The binder covered a patch of large ribosomal subunit protein uL23, from Euryarchaeota, formed by the extended stretch near the target's N-terminus, a neighboring strand, a central helix and the C-terminal end. Nonpolar and aromatic side chains lay there among lysines and glutamates. The binder was a 69-residue minibinder.

Target sequence: MKVKMILKRPVASEKAVLEMEKNVVYFIVDKNARKDEIKDEFEEIYGVKVEKVNTILTFKGEKKAMVRLSDKYKAEDIATKLGIV

Starting binder sequence: QRRREFQIAIHTLPANLSLEEVLELLGMSEEEFEEYYEKARKEGKDPDPNDPKVQKIMALAEEVKAAAQ

A model of the two together, with the target as the first chain:
């Protein structure tokens, strides 16, 4: 059954915060989430347009998504909504 | 748009606390926490404002966000 959250939690490390200059937000996502699912859920929740999603598996076995917003939107605004900056 | 606000609150908590701390503070299991997220996401309904767990999630998210300022 598909009952799992796709977007689990934002990554708030110092490096992740610095990457906001590149208009990127980092999220830990469901291990089985596809890039298109991550994009769609992010756009629905935050009301933005996503230009690109890249994913990697971390050493801990978590999937990390690098969500790049279109130029019309700012990653810093997302971070403010989340209490990161 | 209550649904979006709730989903953002659910993300705010683990952005600032470990998952274990979030679950302990809310008094729920990880599975229960995921169920609240999925109800808001899949059912298209605003979260029930009278549900004590919804109230707890929203209040903790605001507290955590205020503390980060």
């Amino acid at each position: 059954m598909k009952v799992k959250m796709i977007l689990k939690r934002p990554v708030a490390s110092e490096k992740a915060v610095l990457e906001m200059e590149k208009n990127v937000v980092y999220f830990i996502v469901d291990k089985n989430a596809r890039k298109d699912e991550i994009k769609d859920e992010f756009e629905e929740i935050y009301g933005v347009k996503v230009e690109k999603v890249n994913t990697i598996l971390t050493f801990k076995g978590e999937k990390k998504a690098m969500v790049r917003l279109s130029d019309k939107y700012k990653a810093e605004d997302i971070a403010t909504k989340l209490g990161i900056v | 748009q209550r649904r979006r606000e709730f989903q953002i609150a659910i993300h705010t908590l683990p952005a600032n606390l470990s998952l274990e701390e979030v679950l302990e503070l809310l008094g729920m299991s990880e599975e229960e926490f995921e169920e609240y997220y999925e109800k808001a996401r899949k059912e298209g309904k605003d979260p029930d404002p009278n549900d004590p767990k919804v109230q707890k999630i929203m209040a903790l998210a605001e507290e955590v966000k205020a503390a980060a300022q």

All structures were computed, and the effects on binding are estimates that no experiment has tested. Each design made one swap in the template, meaning the best binder up to that point, and was compared with it.

The first design carried p.Lys65Arg, in the binder's fourth helix, where lysine grazed the target's Thr80, Lys81 and Gly83. The modelled interface was essentially unchanged, and the template stayed. Arginine added only a faint touch on target Leu82, consistent with one long cation replacing another at the periphery.

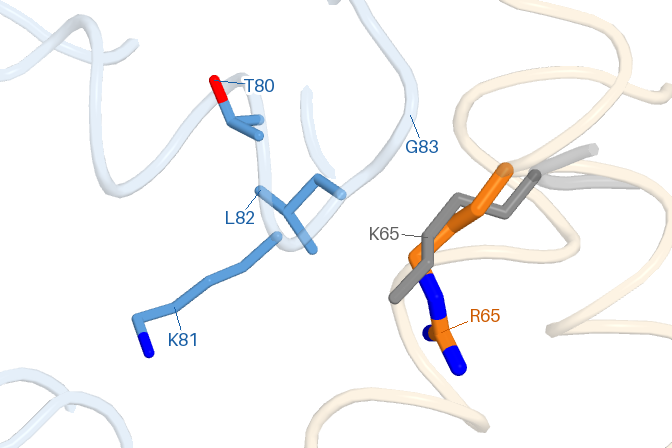
The p.Lys65Arg swap beside target Thr80, Lys81, Leu82 and Gly83, with the old side chain gray, the new one orange and target residues blue. These views use one predicted model apiece and draw its polar contacts as dashes; a bond that most other predictions lack is treated as absent in the text.

In the third helix, p.Glu34Phe replaced a glutamate that formed a salt bridge with target Lys4 and rested against Met5. This was predicted to impair binding and was dropped. The binder could no longer be placed reliably, so the new contacts were unknown, but a phenyl ring has no charge to offer a lysine.

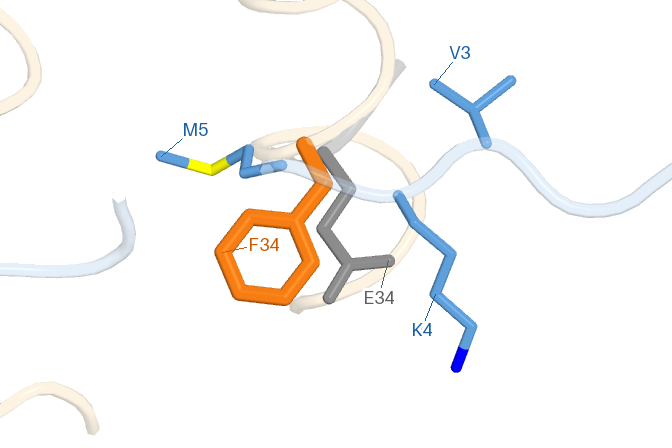
The p.Glu34Phe swap near target Val3, Lys4 and Met5.

The swap p.His11Phe altered a first-helix histidine that nestled against target Leu7, Phe27 and Tyr46, hydrogen-bonding to Tyr46 and the Leu7 backbone. The modelled interface deteriorated, and histidine was retained. No trustworthy pose emerged. Phenylalanine is aromatic but lacks ring nitrogens, so it probably left those polar partners unsatisfied.

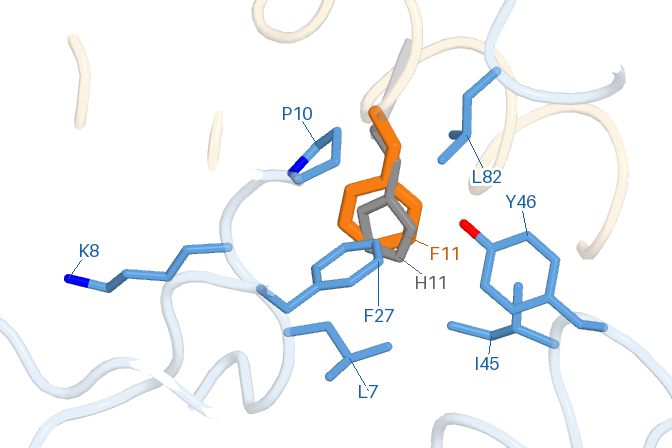
The p.His11Phe swap among target Leu7, Pro10, Phe27 and Tyr46.

One helical turn earlier, p.Ile8Ala shortened a side chain lying against target Tyr46 and Lys81. Binding was predicted to suffer greatly, and the swap was discarded. The binder's position became uncertain, plausibly because a methyl group could not fill the nonpolar space that isoleucine had occupied.

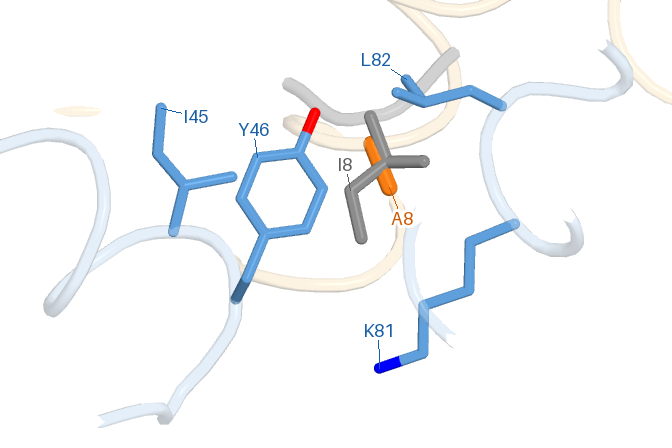
The p.Ile8Ala swap near target Ile45, Tyr46, Lys81 and Leu82.

With p.Ala15Asn, a polar amide replaced the first-helix methyl group that met target Pro10. The modelled interface deteriorated, so alanine stayed. This complex also lacked a dependable pose. Asparagine may have been too large or too polar to sit against the proline ring.

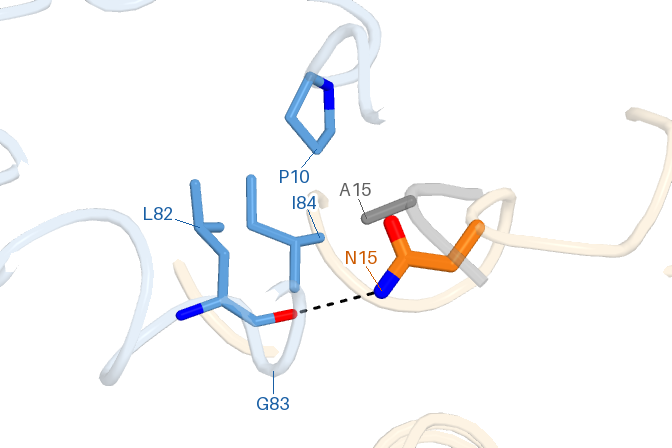
The p.Ala15Asn swap near target Pro10, Leu82 and Ile84.

The adjacent swap, p.Pro14Leu, changed a first-helix proline in contact with target Arg9. The modelled interface improved, and this design became the template. Leucine still touched Arg9, while binder Ile8 gained contact with target Ile45, His11 reached target Pro10, and Thr12 hydrogen-bonded to the target's Lys81 backbone. Proline disrupts helical hydrogen bonding, so removing it may have let the helix settle more closely.

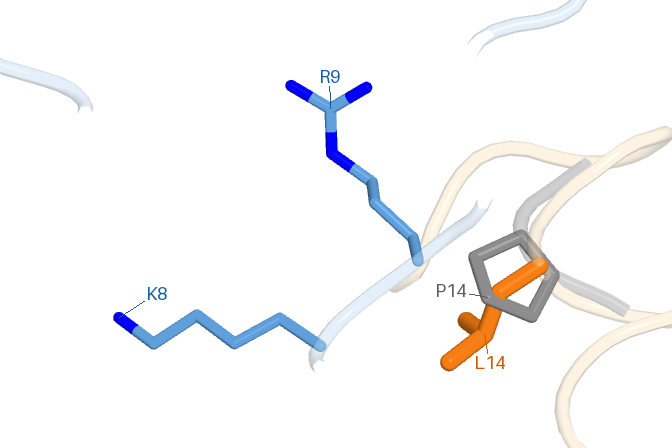
The p.Pro14Leu swap beside target Lys8 and Arg9.

In the binder's N-terminal loop, p.Arg3Gln removed an arginine that formed a salt bridge with target Glu44. The swap was predicted to improve binding and was carried forward. Glutamine lay against target Tyr46 and hydrogen-bonded to its backbone and to Lys81. Binder Arg4 took over the Glu44 salt bridge and formed a backbone-to-backbone hydrogen bond with target Ile45. A neutral amide probably suited the spot near Lys81, letting the loop rearrange without giving up its charge pairing.

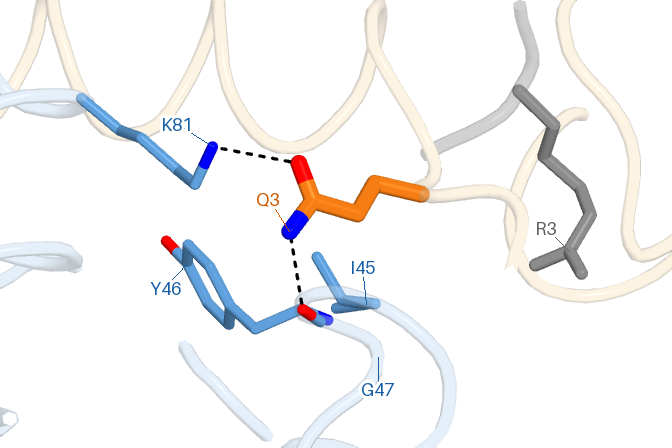
The p.Arg3Gln swap near target Ile45, Tyr46, Gly47 and Lys81, with the old binder laid onto the new pose.

Next, p.Leu14Met exchanged the leucine touching target Arg9 for an unbranched side chain. The modelled interface deteriorated, and leucine remained. Methionine kept the Arg9 contact, but binder Gln3 lost its hydrogen bonds, and Arg4 traded its backbone bond with target Ile45 for one to the Glu44 backbone. The more flexible side chain may have seated the helix differently, though the local contacts did not explain these distant changes.

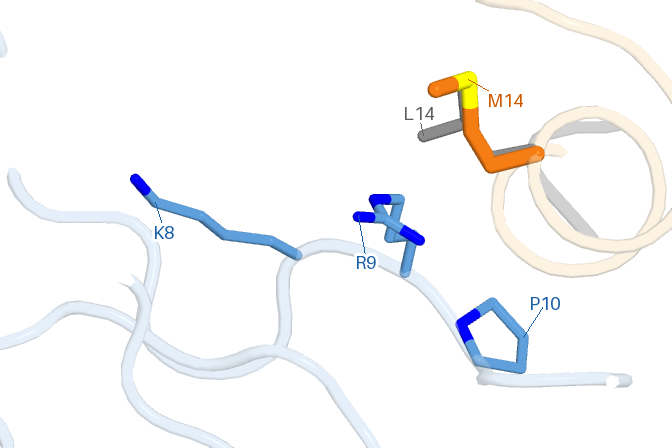
The p.Leu14Met swap beside target Lys8, Arg9 and Pro10.

Near the end of the fourth helix, p.Ala68Trp enlarged an alanine that rested on target Gly83. It was predicted to impair binding severely and was not kept. Yet tryptophan touched target Gly83, Ile84 and Val85, and binder His11 gained contact with target Ile45. The contacts offered no explanation, and more of them evidently did not guarantee a better model.

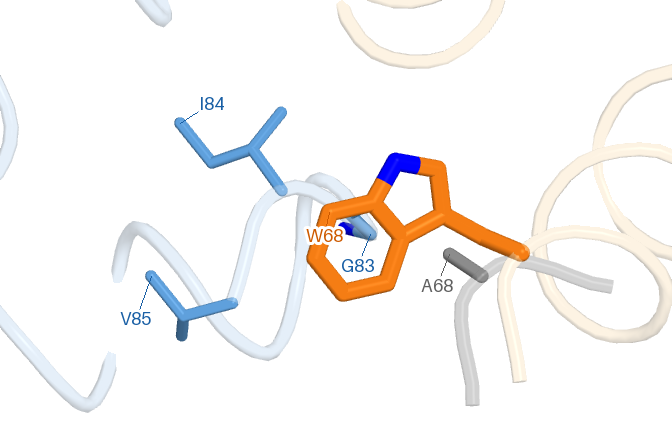
The p.Ala68Trp swap beside target Gly83, Ile84 and Val85.

Another design, p.Ala68Glu, put a negative charge in place of the same alanine against target Gly83. Predicted binding held about level, and the template was unchanged. Glutamate preserved the Gly83 contact, perhaps with its flexible, charged end turned toward solvent.

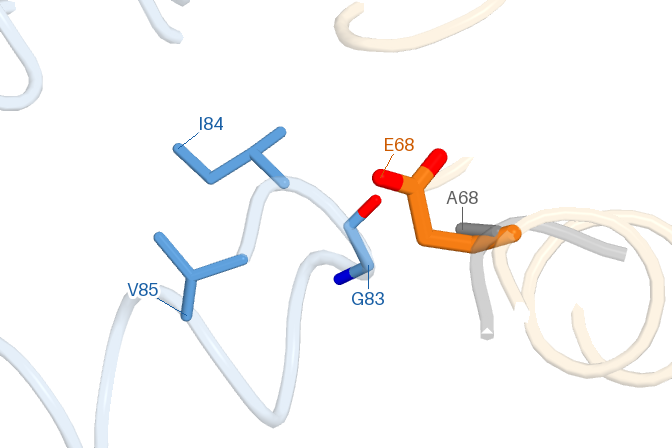
The p.Ala68Glu swap beside target Gly83, Ile84 and Val85.

The swap p.Ala68Phe placed a phenyl ring where that alanine met target Gly83. The modelled interface deteriorated, and alanine again stayed. Phenylalanine only skimmed Gly83, while binder His11 picked up target Ile45. Taken together, the variants suggested that this edge tolerated a flexible side chain better than a rigid aromatic one.

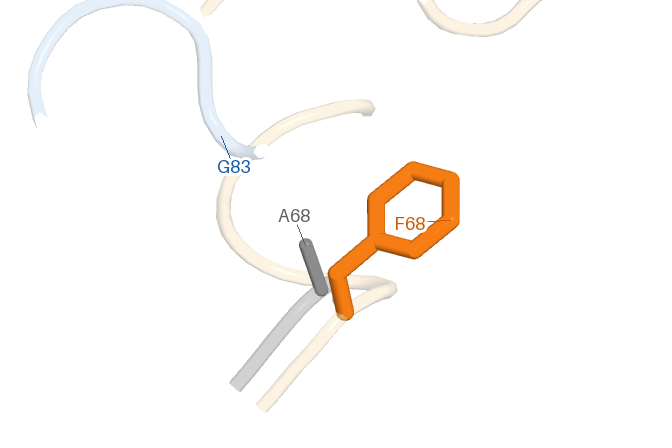
The p.Ala68Phe swap beside target Gly83.

Back in the first helix, p.Asn16Asp replaced an amide that hydrogen-bonded to the backbone of target Leu82. Predicted binding scarcely moved, so the template stood. Aspartate made no lasting target contact and binder His11 lost target Pro10, but binder Lys65 gained a hydrogen bond to the target's Lys81 backbone. Either that compensated, or the asparagine bond had contributed little.

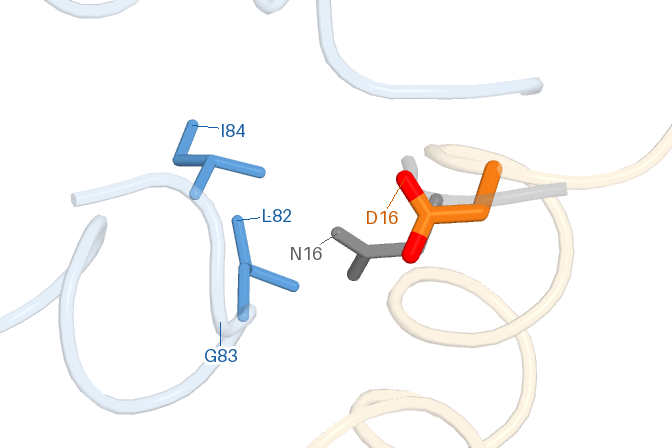
The p.Asn16Asp swap near target Leu82, Gly83 and Ile84.

In the third helix, p.Tyr37Trp replaced a tyrosine that, in the template, leaned on target Met5 and hydrogen-bonded to the Leu7 backbone. The modelled interface improved greatly, giving a new template. Tryptophan gave up that bond but lay against both Met5 and Lys8. Binder Arg41 gained a hydrogen bond to the target's Lys4 backbone, while Leu14 left target Arg9. The broad indole probably covered the methionine and the lysine's hydrocarbon stem more effectively.

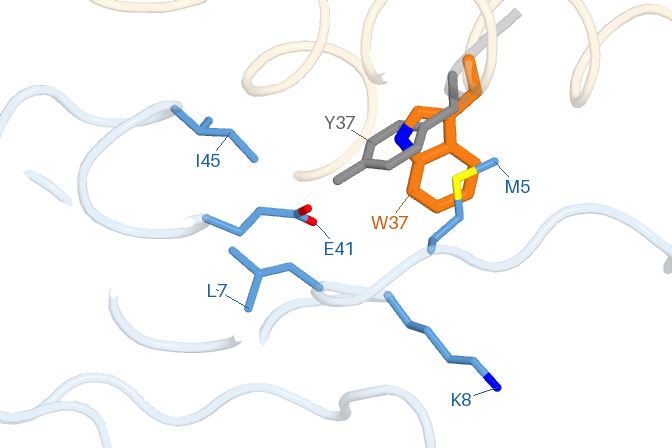
The p.Tyr37Trp swap near target Met5, Leu7, Lys8 and Glu41.

The swap p.Arg2Lys changed an N-terminal loop residue that only brushed target Glu44 and Gly47. It was predicted to impair binding sharply, and arginine was retained. Lysine had no persistent target contact, and binder Gln3 lost its hold on target Tyr46 and Lys81. New contacts from binder Arg4, Leu14 and Lys42 apparently did not compensate. Arg2 may have helped position the loop despite touching so little itself.

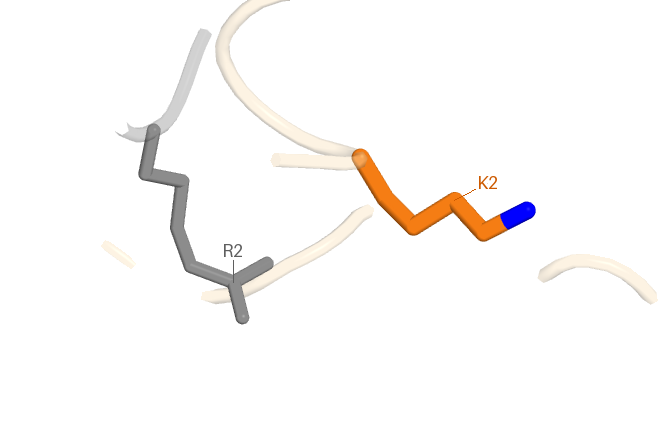
The p.Arg2Lys swap, with the old binder laid onto the new pose and no target residue close enough to draw.

With p.Asn16His, an imidazole replaced the asparagine bonded to the target's Leu82 backbone. The modelled interface improved, and the swap joined the template. Histidine hydrogen-bonded to the backbones of Leu82 and Gly83 and lay against Gly83 and Ile84, while binder Glu34 gained contact with target Val3. Unlike aspartate, histidine could donate a hydrogen bond and supply a flat surface, a likely source of the gain.

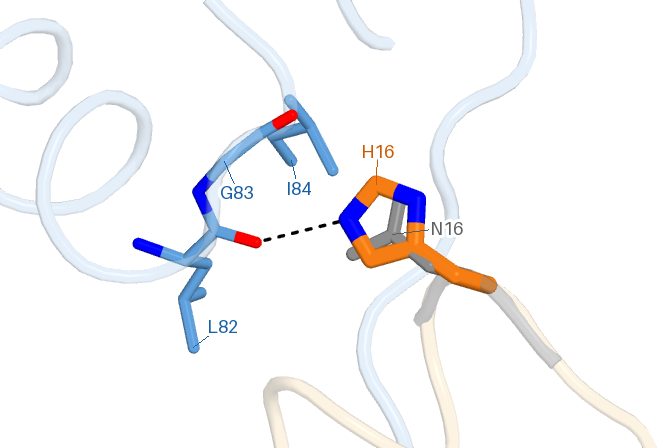
The p.Asn16His swap beside target Leu82, Gly83 and Ile84.

The swap p.Trp37Arg replaced the indole resting on target Met5 and Lys8. Predicted binding weakened, and tryptophan stayed. Arginine still touched Met5 and hydrogen-bonded to the Leu7 and Lys8 backbones, but no longer lay along Lys8. Contacts shifted elsewhere too, with binder Ile8 trading target Ile45 for Lys81. As with tyrosine, backbone bonding seemed worth less here than broad nonpolar coverage.

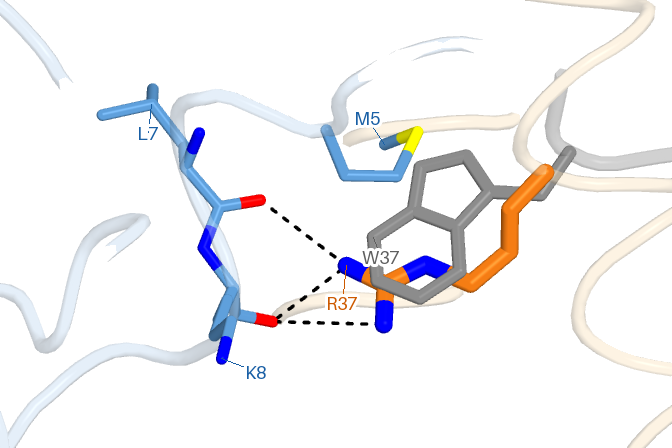
The p.Trp37Arg swap near target Met5, Leu7 and Lys8.

The best design overall combined p.Arg3Gln, p.Pro14Leu, p.Asn16His and p.Tyr37Trp. Its interface was modelled with confidence, and it was predicted to bind far better than the starting binder.

Final binder sequence: QRQREFQIAIHTLLAHLSLEEVLELLGMSEEEFEEYWEKARKEGKDPDPNDPKVQKIMALAEEVKAAAQ

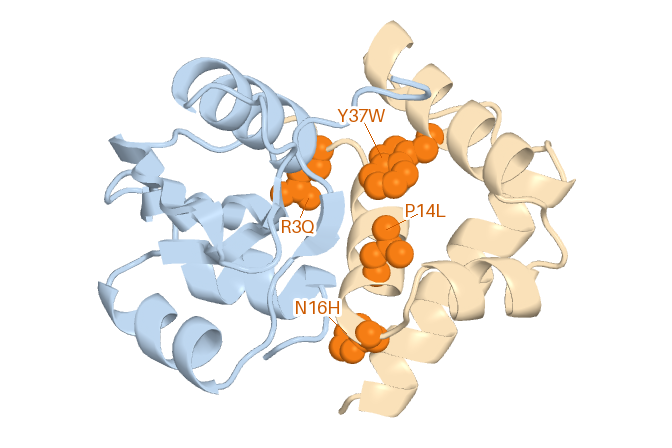
The whole final complex, with the target pale blue, the binder pale orange and side chains that differ from the start shown as orange spheres.

For this target, the predictions favored a first helix with a sizeable nonpolar side chain at binder position 8, against target Ile45 and Tyr46, and a hydrogen-bonding ring at 11, among target Leu7, Phe27 and Tyr46. They also favored leucine at 14, a small residue at 15 facing target Pro10, and histidine at 16 against the target's C-terminal backbone. Tryptophan at 37, across target Met5 and Lys8, gave the largest predicted gain. In the binder's loop, the preferred arrangement kept Arg2, set neutral Gln3 by target Tyr46 and Lys81, and paired Arg4 with target Glu44. The models argued against phenylalanine at 11 or 34, alanine at 8, proline or methionine at 14, asparagine at 15, lysine at 2, arginine at 37 and aromatic bulk at 68.